Scientist: The target is a Barstar family protein from Streptomyces, with this sequence: MAHKFVIVSHDAVPDILGSAEIQNIPALTVSTKGRVDRQAFFAAVGESLPLDPPLESSRSWDALADSLWEGLHRMRVPRLILVWTDAGSAKAEHKQDFQHALWVLRDLAEELSDARSAVGEPTELSVYVAVDAEDEPITRRLLHHP

The starting design is a minibinder of 74 residues: QELFSLEDFQEAAARFRISPESLIRRVRRRYLRRRRRSGDGEGLSERETVRLFREAVRDVLEDLAEEAEARAAA

Predicted complex (target, then binder):
Amino acid sequence: MAHKFVIVSHDAVPDILGSAEIQNIPALTVSTKGRVDRQAFFAAVGESLPLDPPLESSRSWDALADSLWEGLHRMRVPRLILVWTDAGSAKAEHKQDFQHALWVLRDLAEELSDARSAVGEPTELSVYVAVDAEDEPITRRLLHHP
Amino acid sequence: QELFSLEDFQEAAARFRISPESLIRRVRRRYLRRRRRSGDGEGLSERETVRLFREAVRDVLEDLAEEAEARAAA
Repeated sequence: MAHKFVIVSHDAVPDILGSAEIQNIPALTVSTKGRVDRQAFFAAVGESLPLDPPLESSRSWDALADSLWEGLHRMRVPRLILVWTDAGSAKAEHKQDFQHALWVLRDLAEELSDARSAVGEPTELSVYVAVDAEDEPITRRLLHHP
Repeated sequence: QELFSLEDFQEAAARFRISPESLIRRVRRRYLRRRRRSGDGEGLSERETVRLFREAVRDVLEDLAEEAEARAAA
């Protein structure tokens, strides 16, 4: 597979970024400072990642996914790494928001690599979401629950 | 007449100030997401395919309209 989406522990982040630097692969980071609610994710993405167009609303996950796809595609790079450095735990109050954020990023990796959708060349996007090591199993389970 | 003719796409793209190609990409991605999330395993009927496409078009246009309204209020 040319793209991937992986849940990792915080301890893996330096190795991921160091490997990208050695391989000369562009790397972008997103920080929500331990939050996983919708407003925190939309704000962090808007501050740290290219959105085309920028968004004034934070109500539609699909609108965010669309703008982010266009913004990353316009970077015109063959390979790209995205690290969410500090996702929090899947607490009940924000569980659905965290799930939707994870789905946006997973689907983005697949959709950017799809040559049928690219006007230019596709981008092989690797996404890493960093959580506490104890939260990795719960986060993976959340990703797969409809 | 359904909302997804070529002329309808060109008019919507102009209204929301995006290229027709960008609008088509948004609809296609939205359709594929819906198809994937519907648990489609084995082939969808033609009727189900048309329904998912129509829903994708509606949702994309609703999102574009909402963003335009939010931008005007800012």

Where do the two meet?

Colleague: On a largely acidic face of the target. Arginines along the binder's second helix reach target D62, D66, E70, D107 and E111, while its third helix lies against the target stretch from L55 to A63. Every structure and binding outcome we discuss is a computational prediction, not a measurement.

Scientist: Binder E2 sits in a loop and has no lasting contact with the target. Is E2R likely to make the binder stickier?

Colleague: No, binding is predicted to be about unchanged. The arginine finds no partner either, which probably explains why reversing the charge matters so little. The starting design remains the running best.

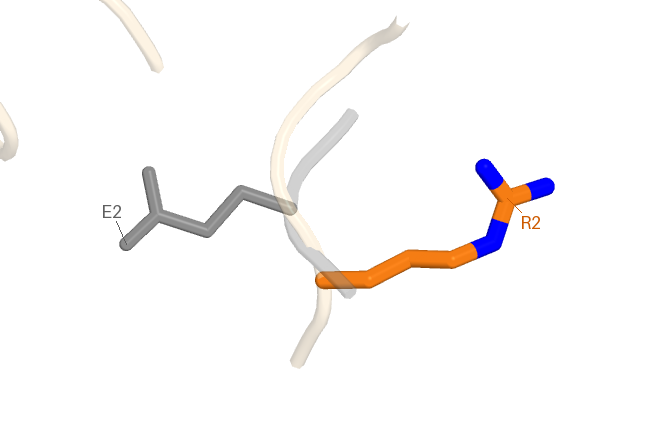
E2R, with the old side chain in gray and the new in orange; target residues are blue in close-ups, though none is near enough to appear here. These views use one predicted model apiece and draw its polar contacts as dashes; the description keeps to bonds found in a majority of the models.

Scientist: In the binder's second helix, S22 grazes target E70, R28 pairs with target D114 near R116, and R33 forms salt bridges with target D62 and E111. What's the likely effect of S22D, R28Q and R33K together?

Colleague: A predicted loss in binding, so the mutant is dropped. D22 puts a negative charge against target E70, Q28 trades its salt bridge for a hydrogen bond to the backbone of target R116, and K33 keeps only target D62. Binder R36 also loses its bridge to target D107. Repulsion and weaker charge pairing may both contribute.

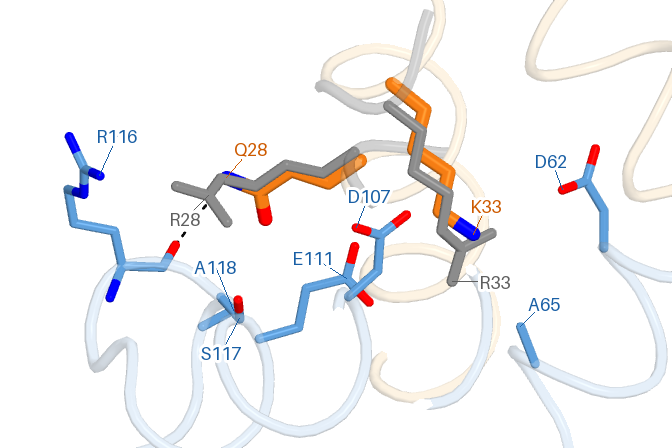
R33K and R28Q, shown with target residues including D62, E111 and R116.

Scientist: Take binder R28 alone, with its bridge to target D114. R28K would impair recognition of the target. True?

Colleague: Not true; predicted recognition stays steady, and the running best stands. The lysine gives up that bridge but rests against target R116 and hydrogen-bonds to its backbone. The bridge seems replaceable.

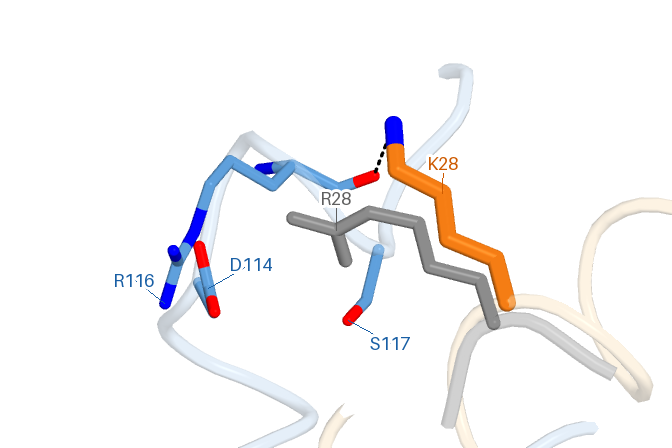
R28K beside target D114, R116 and S117.

Scientist: Binder E66, in the third helix, lies against target R59 and forms a salt bridge with it. With E66V, would the binder hold on more firmly?

Colleague: No, about as firmly in the prediction, so E66 stays. Valine only brushes target S57 and R59, while binder E67 gains a hydrogen bond to S57 and loses its packing against target E56. The bridge to R59 apparently adds little.

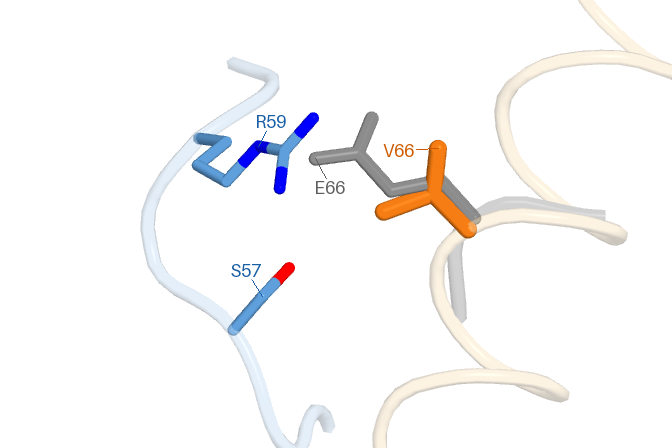
E66V with target S57 and R59.

Scientist: Binder R33 bridges to target D62 and E111, and binder R37 to target D107, near R106. In the third helix, binder D63 hydrogen-bonds to target S60 and touches target A63. Are R33H, R37L and D63R likely to make the binder stickier?

Colleague: No, it is predicted to be far less sticky, and none is kept. The mutant has no reliable placement, so its contacts are unknown. Removing arginines that face acids is a plausible cause, but so is replacing the short aspartate with a long, positive side chain.

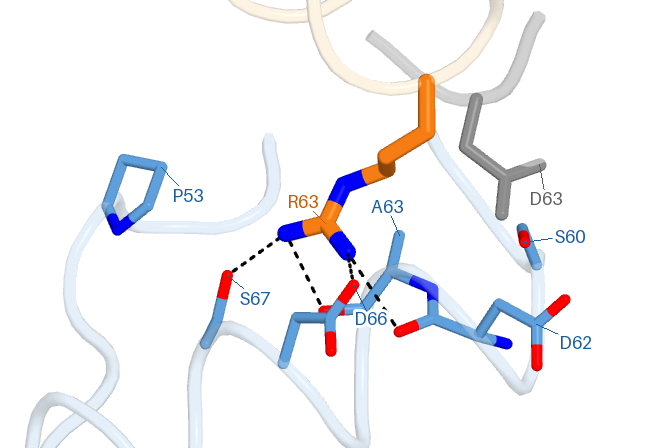
D63R amid target residues including S60, D62, A63 and D66.

Scientist: Binder R26, in the second helix, leans on target D66 and pairs with its charge. What's the likely effect of R26I?

Colleague: A predicted gain in binding, making this the running best. Isoleucine still lies against D66 without the salt bridge, and binder A70 now meets target E56. Perhaps a compact nonpolar side chain supplies the packing while easing the crowding of positive charges, since binder R29, R30 and R33 can satisfy D66.

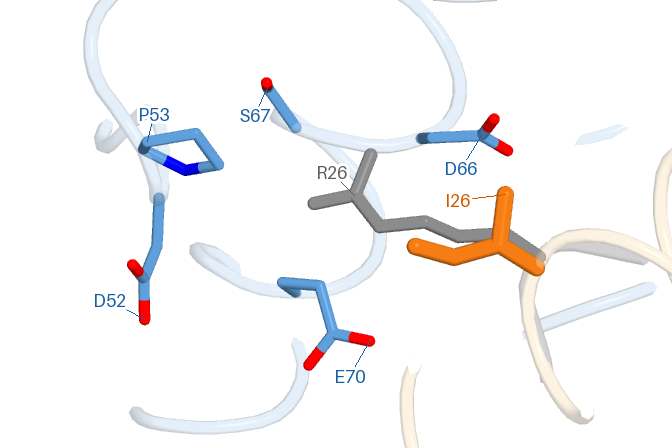
R26I with target D52, P53, D66, S67 and E70.

Scientist: Binder R25 now touches target W69 and pairs with E70. Binder R30 touches target D62 and pairs with D66, and binder R33 bridges to both of those and to E111. R25S, R30Q and R33F would impair recognition. True?

Colleague: True, predicted recognition is badly impaired, and the mutant is discarded. No trustworthy binding arrangement emerges. Each mutation removes a positive charge facing target acids, a likely cost, though their shares can't be separated.

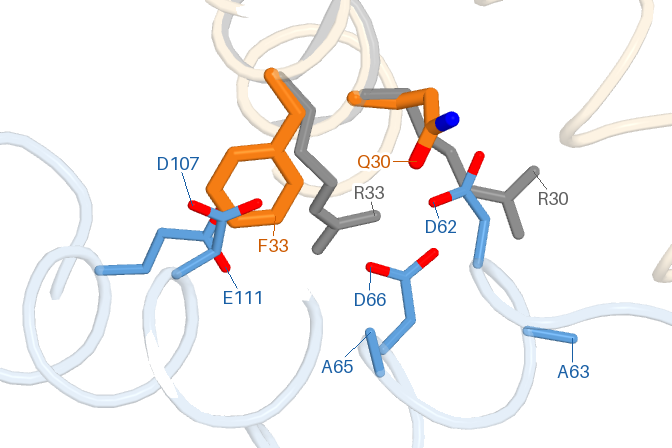
R33F and R30Q, laid onto the earlier design's pose, near target D62, D66, D107 and E111.

Scientist: Binder R29 pairs with target D66 and E70 and lies against W69 and E111. In the third helix, binder E67 touches target L55 and S57 and hydrogen-bonds to the backbone of E56 and S57, while binder R71 bonds to the backbone of target P54. Would R29A, E67M and R71M give a firmer hold?

Colleague: No, the computed hold is much less firm, so the running best stands. The binder can't be placed with confidence. Losing polar contacts on both helices at once may be too much.

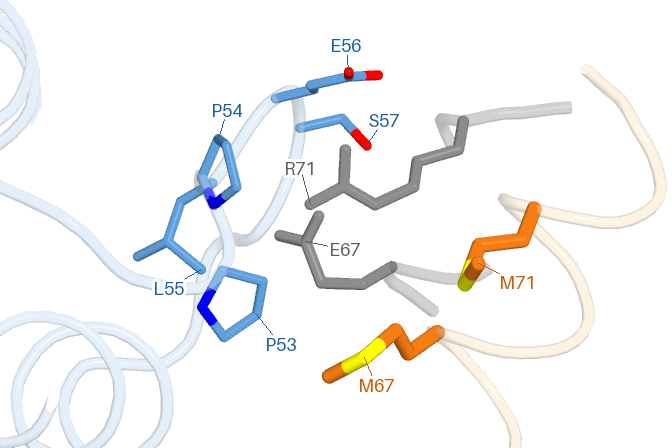
E67M and R71M beside the target loop from P53 to S57.

Scientist: Binder A68, in the third helix, makes no regular contact with the target. Is A68K likely to make the binder stickier?

Colleague: No, binding is expected to stay about the same, and A68 remains. Lysine doesn't engage the target either. Binder A70 loses its contact with target E56, apparently at little cost.

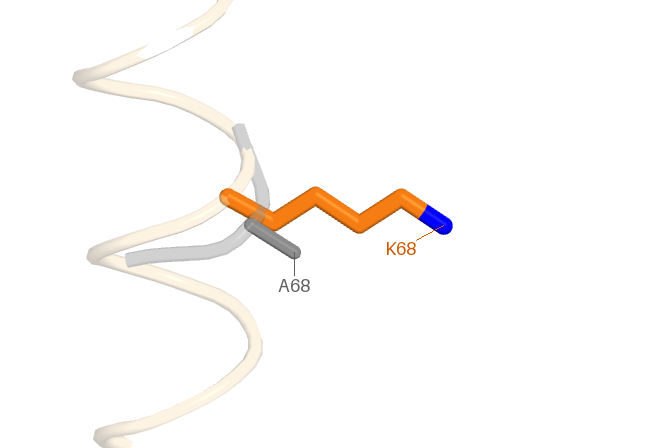
A68K, with no target residue near enough to draw.

Scientist: Binder D63 contacts target S60 and A63, binder R71 bonds to the backbone of target P54, and the binder's terminal A74 skims target E56. What's the likely effect of D63H, R71I and A74G?

Colleague: A large predicted loss, so none is carried forward. The mutant's position is too uncertain to read contacts from. Losing the hydrogen bonds of D63 and R71 could explain it, as could fitting a ring into the aspartate's place.

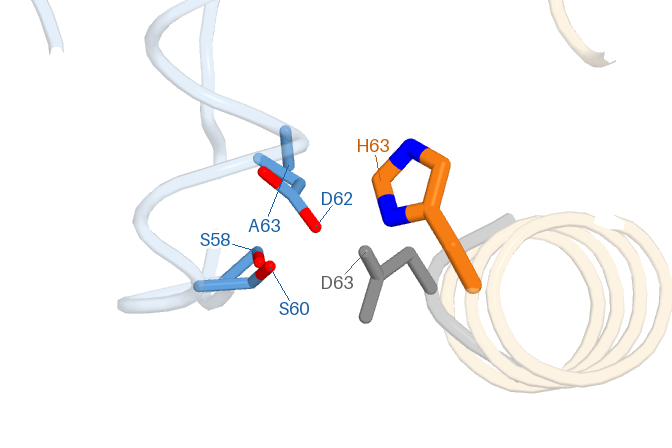
D63H with target S58, S60, D62 and A63.

Scientist: Binder I26 rests on target D66, binder R33 bridges to target D62, D66 and E111, and binder E67 holds the target loop from L55 to S57. I26V, R33L and E67D would impair recognition. True?

Colleague: True, and severely in the prediction, so the running best is unchanged. There is no dependable model of the complex. I suspect R33L, since leucine can't form salt bridges, but the shorter side chains at 26 and 67 might also fall short of their partners.

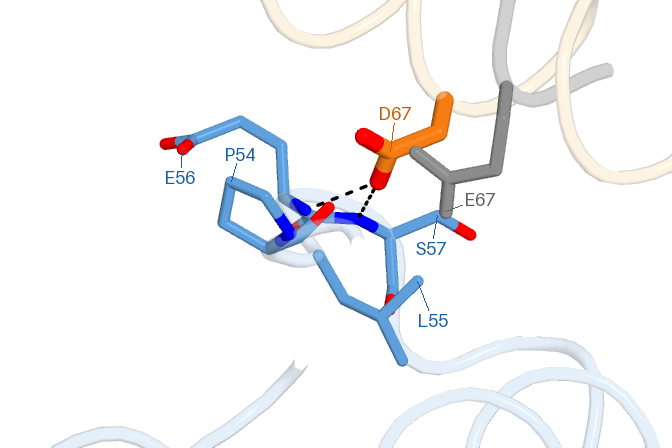
E67D next to target P54, L55, E56 and S57.

Scientist: Binder S22 and T49, in the second and third helices, have no stable target contact at present, and binder R36, in the second, pairs with target E111. With S22Q, R36K and T49K, would the binder hold on more firmly?

Colleague: Yes, more firmly as modelled, and this becomes the running best. Q22 hydrogen-bonds to the backbone of target D52 and lies against target E70. K36 pairs with target E110 instead, and K49 has no partner. Glutamine may help by reaching E70 without the repulsion aspartate brings, though no mutant tests it alone.

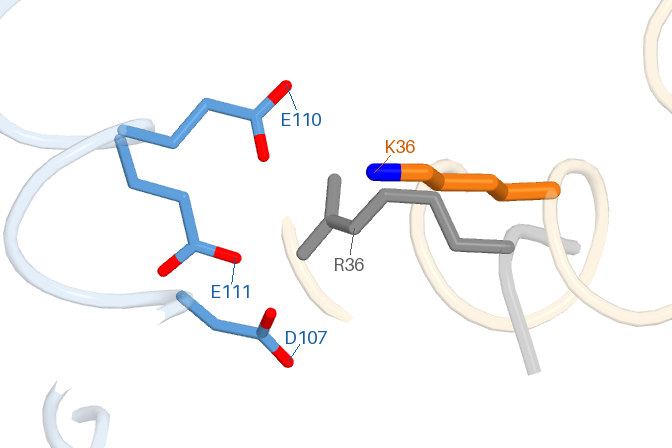
R36K with target D107, E110 and E111.

Scientist: Binder R25 touches target W69 and V119 and pairs with E70. Binder V60, in the third helix, has no consistent target contact, and binder E67 still packs and hydrogen-bonds along target L55 to S57. Are R25G, V60A and E67I likely to make the binder stickier?

Colleague: Yes, it is predicted to be stickier, and all three join the running best. G25 and A60 don't engage the target, while I67 nestles against target P53 and L55. Binder K36 gains a bridge to target D107, although binder Q22 loses its backbone bond and binder E66 loses contacts with target S57 and R59. Nonpolar packing against proline and leucine may outweigh those losses, but E67I can't take sole credit.

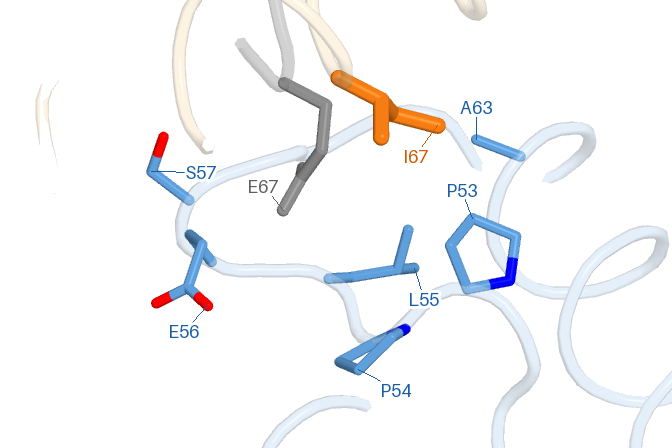
E67I with the target loop from P53 to S57 and target A63.

Scientist: Binder R28 now sits near the like charge of target R116, and binder R29 lies against target W69 and E111. Binder R37 touches target W103 and pairs with D107, near R106. What's the likely effect of R28K, R29M and R37F?

Colleague: A large loss in predicted binding, with no convincing placement, so the mutant is set aside. R28K alone is neutral in the starting design, which points toward 29 or 37. Methionine and phenylalanine can pack, but neither offers a positive charge to this acidic surface.

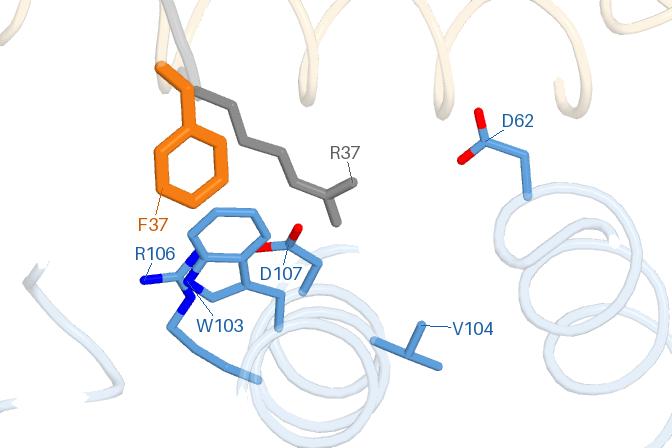
R37F, laid onto the earlier design's pose, with target D62, W103, V104, R106 and D107.

Scientist: Binder F4 and D40 are in loops and A68 is in the third helix, all without lasting target contacts. F4Y, D40G and A68K would impair recognition. True?

Colleague: Not true; computed recognition holds steady, and the running best stays. The replacements also make no lasting contacts, presumably why they matter so little.

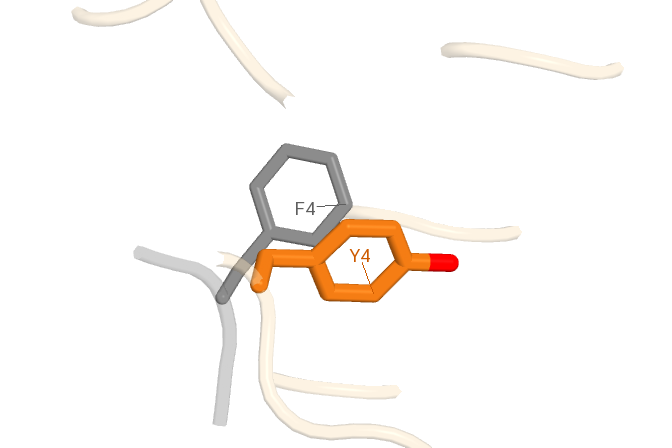
F4Y, with no target residue within drawing range.

Scientist: Binder D63 still hydrogen-bonds to target S60 and touches target A63. With D63Y alone, would the binder hold on more firmly?

Colleague: No, less firmly in the prediction, so aspartate stays. Tyrosine lies against target A63 and D66 and bonds to target S67 in place of S60. Binder R29 regains a bridge to D66, but binder I26, I67 and A70 lose their packing against target D66, L55 and E56, respectively. The bulky ring seems to make its own contacts at the expense of the wider fit.

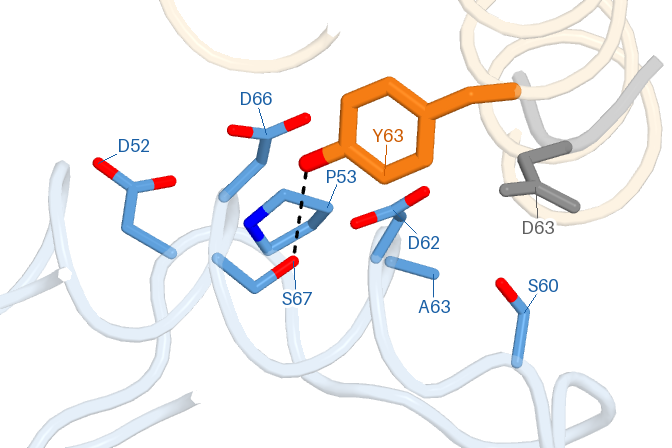
D63Y among target residues including S60, A63, D66 and S67.

Scientist: Binder L3 and D40, in loops, and R47, in the third helix, have no persistent target partners. Are L3V, D40G and R47E likely to make the binder stickier?

Colleague: No, predicted binding is about unchanged, and they aren't kept. The new residues find no partners either, so the interface probably feels little of the change.

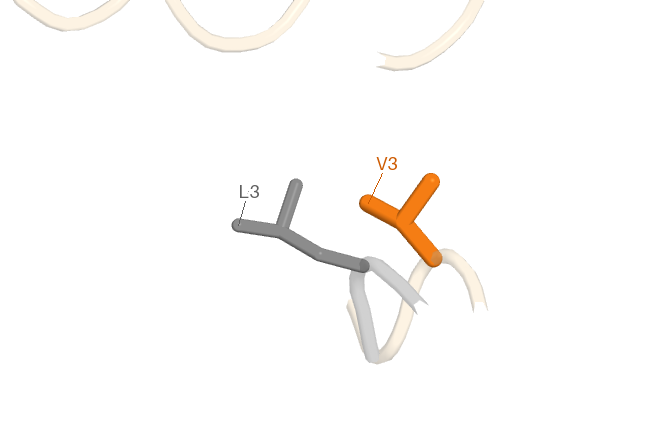
L3V, with no target residue close enough to show.

Scientist: Which design comes out best overall?

Colleague: The one carrying S22Q, R25G, R26I, R36K, T49K, V60A and E67I, which is predicted to bind far better than the start, with a confidently modelled interface. Its sequence is: QELFSLEDFQEAAARFRISPEQLIGIVRRRYLRRRKRSGDGEGLSEREKVRLFREAVRDALEDLAEIAEARAAA

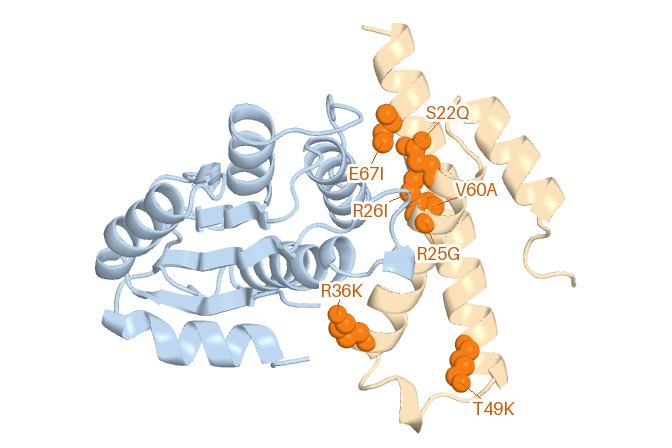
The whole final complex, with the target pale blue, the binder pale orange and the side chains that differ from the start as orange spheres.

Scientist: So what does this target want from a binder?

Colleague: The predictions favor positive side chains along the second helix, facing the target's acids. Binder R30 pairs with target D66, R33 with target D62, D66 and E111, K36 with target D107 and E110, and R37 with target D107, while binder R29 lies against target W69 and E111. Every mutant replacing R29, R30, R33 or R37 fares worse, so those replacements look best avoided, though each comes with other mutations.

Not every salt bridge is needed. Those at binder positions 25, 28 and 66 appear dispensable, and isoleucine beats arginine at 26, the only gain traced to a single mutation. At 22, the favored design sets neutral glutamine against target E70, where an acid risks repulsion.

On the third helix, the predictions favor a small aspartate at 63, bonded to target S60, and disfavor bulky replacements. Isoleucine at 67 suits target P53 and L55, at least alongside its companion mutations. Mutants confined to positions away from the interface bring no predicted benefit.